# Serine acetyltransferase minibinder: a variant-by-variant design review

The binder covers a face of serine acetyltransferase built mostly from loops, rich in aromatic and histidine side chains. The target is the Sphingomonadales enzyme, and the sequence shown may be one domain of it.

Target sequence: MLTWLNFYVHGVEISSACEIGPHFFMPHVSGTVIGANRIGAYAVIYHQVTLGAKEVEPAHEHRPVVGDRAFIASGAKVIGPISLGDDVVVGANAVVTRSCGDAVTLIGIPAVETPRALVDARA

The binder is a 69-residue minibinder whose three helices are called helix 1, 2 and 3 below.

Starting binder sequence: MSELEEEIEEIKEAGREFYKKNKDPEATLLFVHQQFLKLRDKYPDEADAIDNALEEFAFELIKLDRLAQ

Structure prediction before any mutation:
């Protein structure tokens, strides 16, 4: 049995139909809605994230699919019947409405693919 | 220790230094996550060890950040 029993207390909502792989990690949960179809292993999902379909009461297959080792930064929205590959980074507050392959970084509104780049050193 | 283990520890230490300077756990975890993704490209047969190391760092970072509040 997963430990989802606390999600209503912390202002997080996770669809019971979402298949979530092992080693799922939410550093902060406030304001996050996980209405995805499937999330792979080793995903990191921050606060105020929305994964969901465009519809109010969507069919399960109209919800997004997210691969392994995804990093979804705070405030990001991943919306629609789209697939994100493995090793995808979704930047803070990005709005993702299109599918992508593996190992890409998605930034902006609407999100666009950015070359894999080092995070700037903050000295 | 093995070459892989040395590179894992170097990434973790860089993450700790990043956090000390910026006090931003989300940016720190993103920085480290991207370094481990690059390491997975270099050592494709060691993916499980690398993924476990990232998970270990993520828990360490969250504990450190909670204690610093």

On the target, one stretch of the covered surface runs through H23, F24, F25, P27 and H28. Beside it lie Y42, V44, Y46 and H47, then R69, A70, F71, A73 and S74, with V89 and the helical R116 at the edge. This surface offers greasy rings, polar groups that can hydrogen-bond, and positive charge at the arginines.

Every structure here is modelled, and every verdict on binding comes from a computed interface prediction, not from an experiment. Each variant is compared with the current lead, the best design so far.

## Variant 1: A47Q

The substitution is A47Q, on helix 3 of the binder. The starting complex has no dependable model, so what A47 touches is unknown.

It is A47Q whose consequences for binding are reported here: predicted binding improves, and the variant becomes the current lead. Q47 makes no lasting contact with the target in the model, so the contacts do not explain the gain.

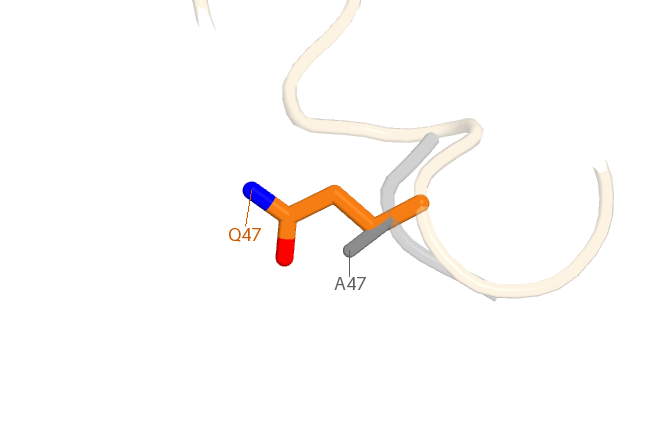
A47Q, with the old side chain in gray and the new one in orange; no target residue (these are blue in the close-ups) is near enough to be drawn. These views use one predicted model apiece and draw its polar contacts as dashes; some don't hold up in repeat predictions, and the text doesn't count them.

## Variant 2: R40I

R40, on the binder's helix 2, lies against the target's R69, although both carry positive charge. The substitution R40I replaces it with a shorter, greasy side chain.

A change is made to the binder: R40I. The predicted outcome for binding is a large decline, and the lead stays as it was. The variant has no reliable modelled placement, so new contacts cannot be read. Isoleucine probably cannot replace the contact that the longer arginine makes with R69.

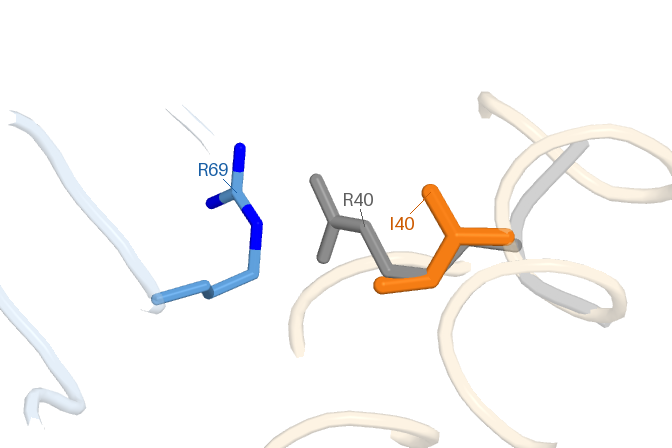
R40I, shown with the target's R69.

## Variant 3: R40Q

The same arginine is replaced again, this time by a polar, uncharged side chain: R40Q. The contact at stake is still the one with the target's R69.

With R40Q, the binder is predicted to hold the target far less firmly, and the lead is unchanged. Again the model is too uncertain to show what the new residue touches. Since polar glutamine fares as badly as greasy isoleucine, the length of arginine may matter here more than polarity.

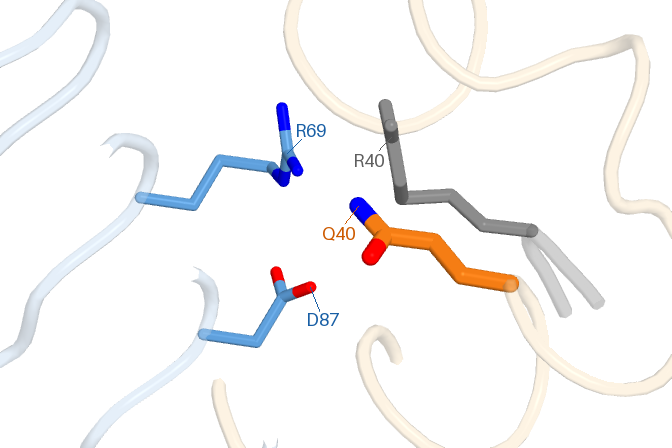
R40Q, shown with the target's R69 and D87.

## Variant 4: E3P/N22H/A58S

Three substitutions arrive together. E3 and N22 sit on helix 1 and have no lasting contact with the target. A58, on helix 3, rests against the target's F25.

Following E3P/N22H/A58S, this binder is expected to bind the target more tightly, and it becomes the current lead. P3 and H22 still make no lasting contact, and S58 stays against F25. The contacts therefore do not explain the improvement, and it cannot be assigned to any one substitution.

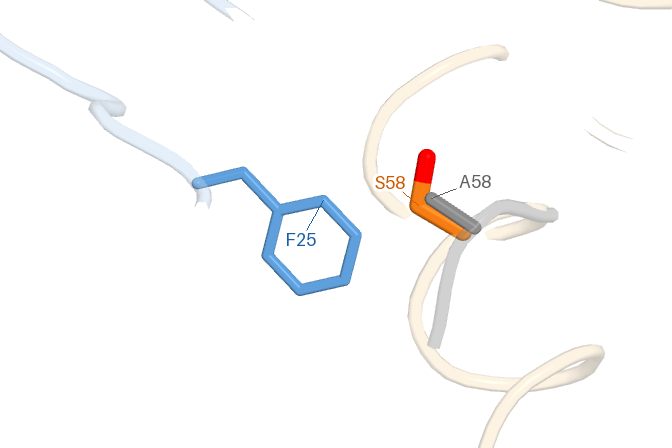
A58S, shown with the target's F25.

## Variant 5: I11V/H22E/D51S

On helix 1, I11 and H22 have no lasting contact with the target. On helix 3, D51 lies against the target's Y42. All three change, as I11V/H22E/D51S.

Computationally, the binder carrying I11V/H22E/D51S binds unfavorably compared with the current lead, which is kept. No trustworthy placement emerges. D51S is the only one of the three at a contact, and the smaller serine may lose hold of Y42, but this variant cannot separate the three effects.

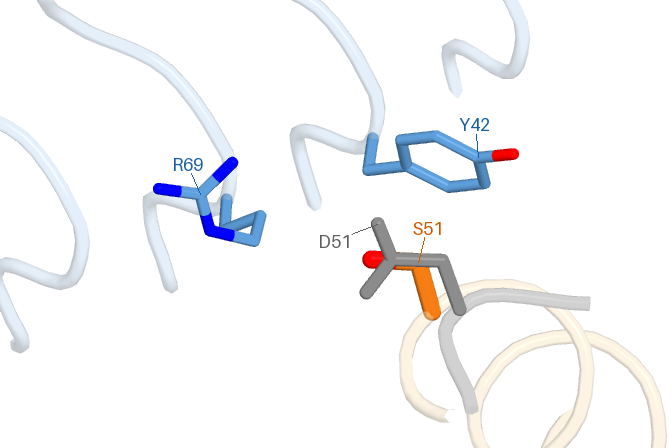
D51S, shown with the target's Y42 and R69.

## Variant 6: E26Q/L29Y/Q34L/E55I

Four substitutions fall on or near the interface. On helix 2, E26 touches the target's Y46 and S74 and hydrogen-bonds to both the backbone and side chain of S74. L29 nestles among F25, Y46 and F71, while Q34 only grazes V89, T105, R116 and V119. On helix 3, E55 hydrogen-bonds to H23 and rests against it.

It is E26Q/L29Y/Q34L/E55I whose consequences for binding are reported here: predicted binding worsens by a large margin, and the lead stands. The new contacts cannot be read with confidence. Losing two acids that bond to the target may contribute, but no single substitution can be blamed.

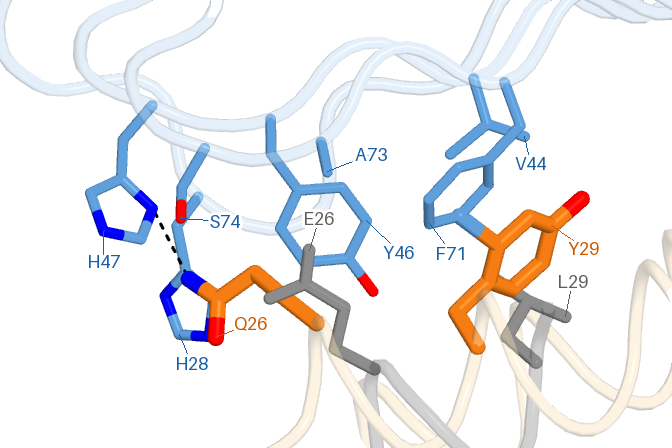
E26Q and L29Y, shown with the target's H28, V44, Y46, H47, F71, A73 and S74.

## Variant 7: E26L

Here E26 changes alone. It still lies against the target's Y46 and S74 and bonds to S74 through both that residue's backbone and its side chain.

A change is made to the binder: E26L. The predicted outcome for binding is a large decline, and the lead is retained. The variant has no dependable placement. A leucine side chain cannot hydrogen-bond, so the loss of the bonds to S74 is a likely cause.

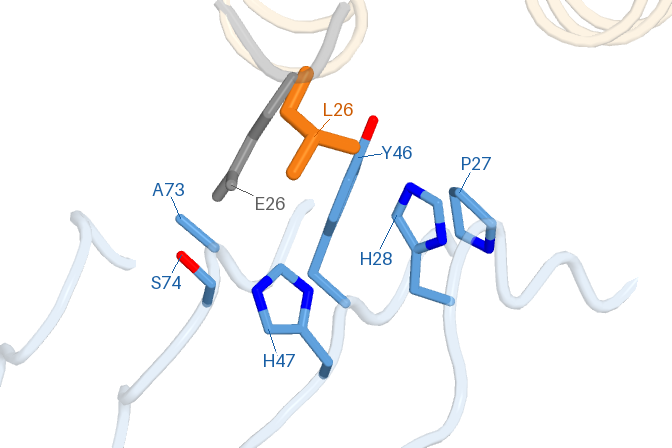
E26L, laid onto the earlier design's placement and shown with the target's P27, H28, Y46, H47, A73 and S74.

## Variant 8: D51S

D51, the helix 3 residue resting against the target's Y42, changes by itself to serine.

With D51S, the binder is predicted to hold the target less firmly, and the lead does not change. This substitution alone is enough to cause a decline in this background. Its new contacts are unclear; serine's smaller size may weaken the contact with Y42.

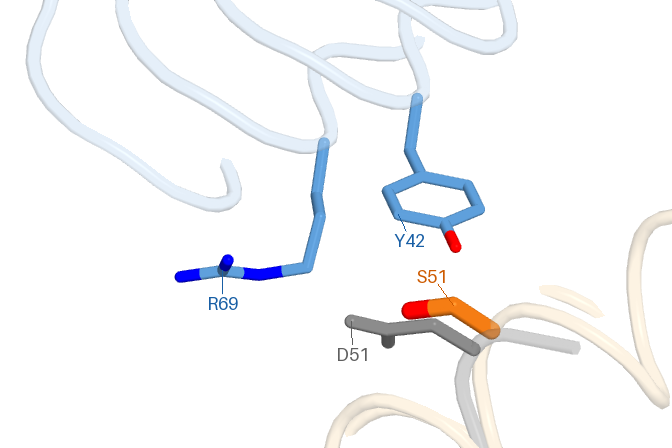
D51S alone, shown with the target's Y42 and R69.

## Variant 9: F36I/R40A/D51S/E55K

D51S returns with three companions. F36, on helix 2, has no lasting contact with the target. R40 lies against R69, D51 against Y42, and E55 both touches and hydrogen-bonds to H23.

Following F36I/R40A/D51S/E55K, this binder is expected to bind the target more tightly, and it becomes the current lead. The binder shifts on the target. S51 now takes over the contact and hydrogen bond with H23, K55 rests against F25, A40 just reaches Y42, and I36 remains without a lasting contact.

Elsewhere, L29 reaches P27, and H33 moves its hydrogen bond from the backbone of R69 to that of Y42 while gaining contact with V44. L37 leaves D87, and F59 leaves F25. Serine probably suits position 51 only in this new placement, where it can bond to H23; the gain belongs to the combination.

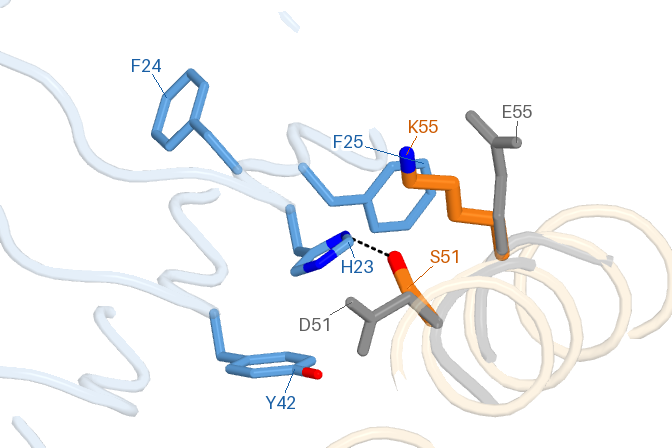
E55K and D51S, with the old binder laid onto the new placement, shown with the target's H23, F24, F25 and Y42.

## Variant 10: L29A/H33K/Q47K/K55V

This variant alters four contact residues. L29 touches the target's P27, Y46 and F71. H33 bonds to the backbone of Y42 and lies against V44, R69 and F71. Q47 touches and hydrogen-bonds to Y42, and K55 rests against F25.

Computationally, the binder carrying L29A/H33K/Q47K/K55V binds very unfavorably compared with the current lead, which is kept. Its placement is not dependable. Alanine offers less greasy surface than leucine, and a lysine at 33 would bring positive charge towards R69; either could hurt, but the effects are not separated.

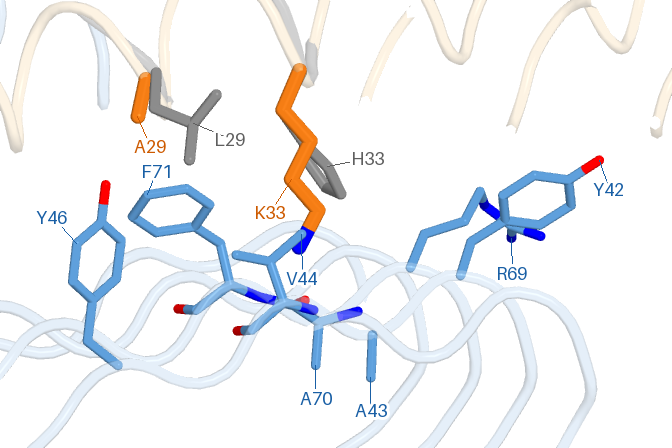
H33K and L29A, laid onto the earlier design's placement and shown with the target's Y42, A43, V44, Y46, R69, A70 and F71.

## Variant 11: I62D

I62, on helix 3, rests against the target's H28. The substitution I62D puts a small acid in its place.

It is I62D whose consequences for binding are reported here: predicted binding improves, and the variant becomes the current lead. D62 keeps the contact with H28 and adds a hydrogen bond to it. That polar partnership, unavailable to isoleucine, plausibly explains the gain.

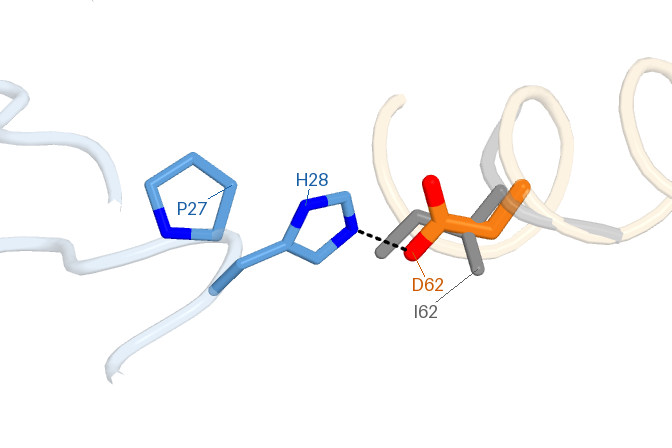
I62D, shown with the target's P27 and H28.

## Variant 12: K55F

K55, on helix 3, lies against the target's F25. The substitution K55F would set one aromatic ring against another.

A change is made to the binder: K55F. The predicted outcome for binding is a decline, and the lead remains. F55 still rests against F25, so the contacts do not explain the loss. An added ring beside an aromatic residue is not automatically a benefit.

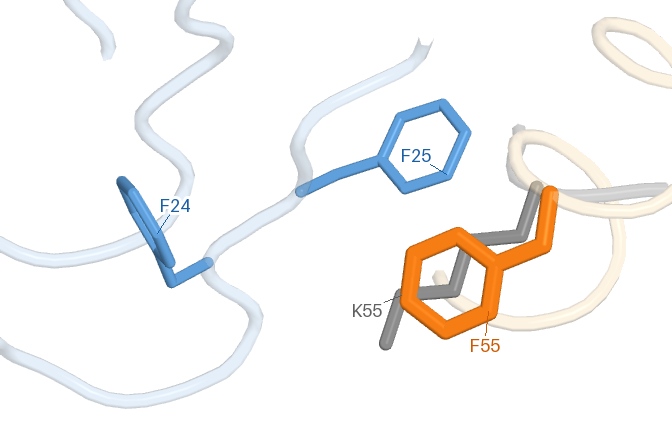
K55F, shown with the target's F24 and F25.

## Variant 13: E6R/K12R/A49E/I50V

E6 and K12 are on helix 1, A49 and I50 on helix 3. None has a lasting contact with the target.

With E6R/K12R/A49E/I50V, the binder is predicted to hold the target more firmly, and it becomes the current lead. None of the four new residues gains a lasting contact either. The improvement is unexplained by the interface and belongs to the group.

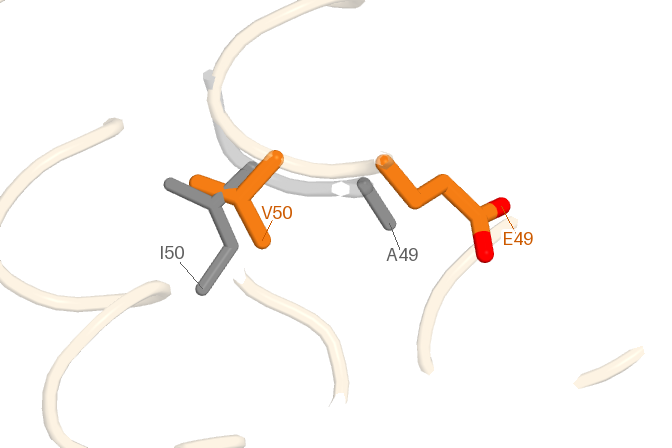
I50V and A49E, with no target residue near enough to be drawn.

## Variant 14: E26T/L29K/L54Y/D62E

On helix 2, E26 touches the target's Y46 and bonds to S74 as before, and L29 touches P27, Y46 and F71. On helix 3, L54 rests against F25, and D62 touches and hydrogen-bonds to H28.

Following E26T/L29K/L54Y/D62E, this binder is expected to bind the target far less tightly, and the lead holds its place. No new contacts can be trusted. Placing a charged lysine where leucine met a greasy patch is one plausible cost, though four changes are entangled.

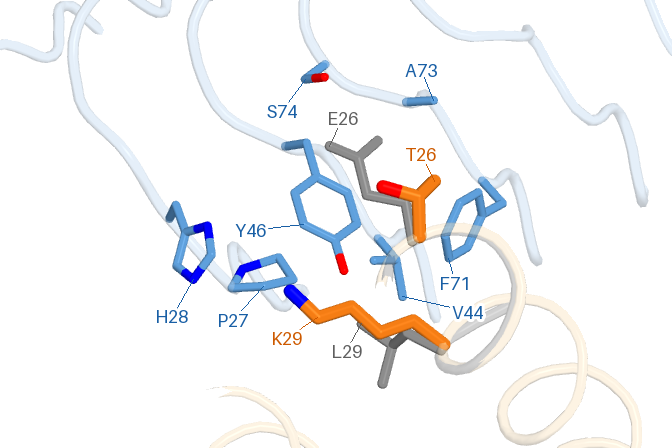
E26T and L29K, laid onto the earlier design's placement and shown with the target's P27, H28, V44, Y46, F71, A73 and S74.

## Variant 15: E26T/L30V/H33F/K55R

E26 again bonds to the target's S74 and touches Y46. Also on helix 2, L30 lies against F71 and V89, and H33 bonds to the backbone of Y42 while touching V44, R69 and F71. K55, on helix 3, rests against F25.

Computationally, the binder carrying E26T/L30V/H33F/K55R binds very unfavorably compared with the current lead, which is unchanged. The placement is again unreliable. A phenylalanine side chain cannot supply H33's hydrogen bond, which may contribute, but the loss is shared among four substitutions.

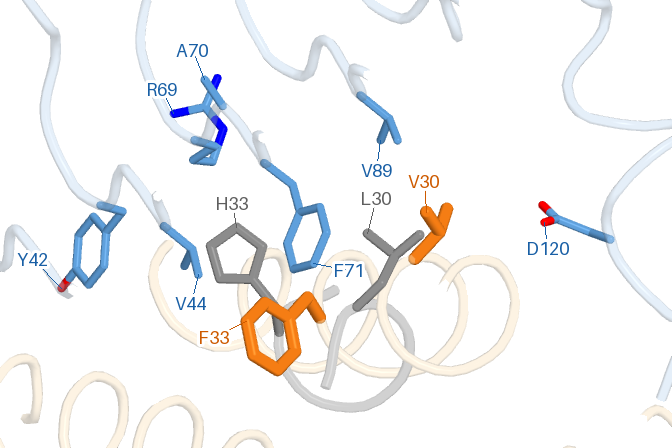
H33F and L30V, shown with the target's Y42, V44, R69, A70, F71, V89 and D120.

## Variant 16: Q34R

Q34, on helix 2, only grazes the target's V89 and R116. The substitution Q34R gives it a longer, positively charged side chain.

It is Q34R whose consequences for binding are reported here: predicted binding holds, and the lead is kept. R34 gains hydrogen bonds to the backbone of R69 and D87, yet no overall benefit follows. Positive charge near the target's arginines may offset them.

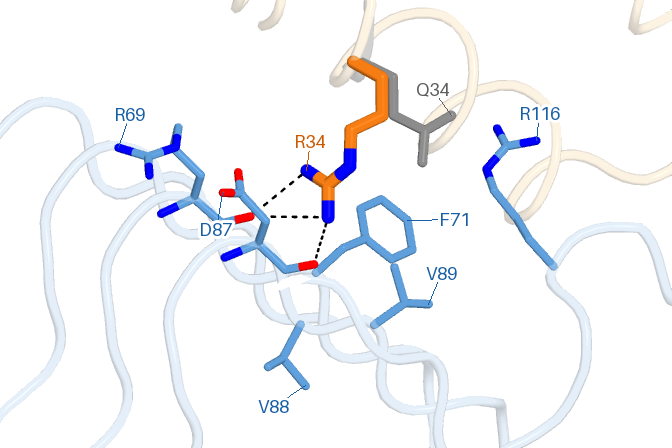
Q34R, shown with the target's R69, F71, D87, V88, V89 and R116.

## Variant 17: P25Q/L30M/L37Y/Q47H

P25, on helix 2, brushes the target's Y46. L30 lies against F71 and V89, and L37 against Y42 and R69. On helix 3, Q47 touches H23 and Y42 and hydrogen-bonds to Y42.

A change is made to the binder: P25Q/L30M/L37Y/Q47H. The predicted outcome for binding is a large decline, and the lead stays in place. Q25, M30 and H47 keep their predecessors' contacts, and E26 gains contact with S74. Y37 keeps Y42 but loses R69, while the unchanged L54 loses F25. Those lost contacts may contribute, but they do not clearly account for so large a drop.

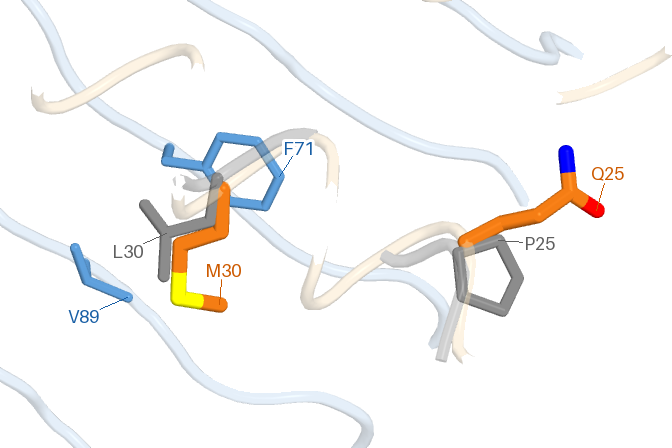
L30M and P25Q, shown with the target's F71 and V89.

## The best design

The best design overall is the lead established by E6R/K12R/A49E/I50V. It is predicted to bind far better than the starting design, and its modelled interface is well defined.

Best binder sequence: MSPLEREIEEIREAGREFYKKHKDPEATLLFVHQQILKLADKYPDEQDEVSNALKEFSFELDKLDRLAQ

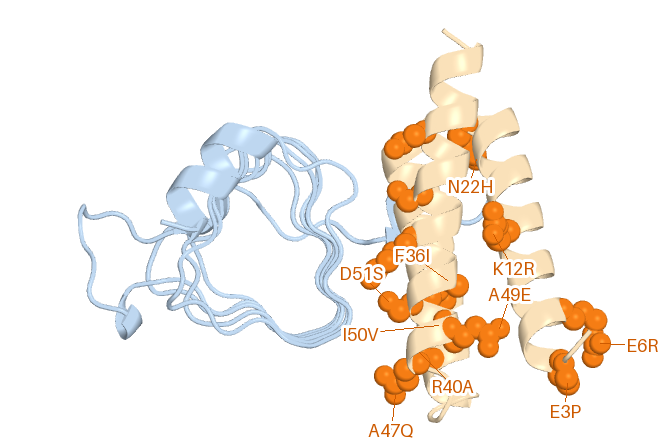
The whole final complex, with the target in pale blue, the binder in pale orange, and side chains that differ from the start as orange spheres.

## What this target wants from a binder

The predictions favor a binder whose helix 2 joins greasy contacts to a few well-placed polar ones. At position 26, they favor glutamate, which bonds to the target's S74; leucine alone brings a large loss, and glutamine and threonine appear only in losing groups. Leucines at 29, 30 and 37 serve the surface around P27, Y42, Y46, F71 and V89. Their replacements also fail only in groups, so keeping leucine is prudent rather than proven. The same caution applies to H33, which bonds to the backbone of Y42.

Helix 3 needs polar side chains that meet the target's polar groups: Q47 for Y42, S51 for H23 and D62 for H28. The case for aspartate at 62 is the clearest, because I62D is tested alone. L54, K55 and S58 gather around F25; phenylalanine at 55 is best avoided, even though it keeps that contact.

Context matters as much as chemistry. D51S is unfavorable alone but sits within a favorable group once the binder shifts. At position 40, isoleucine and glutamine fail in the earlier placement, while alanine is accepted alongside other changes. Position 34 tolerates arginine without rewarding it. Gains also come from groups of changes away from the contacts, for reasons the models do not show. The predictions therefore favor preserving the helix 2 core, matching polar partners on helix 3, and retesting single substitutions whenever the binder's placement changes.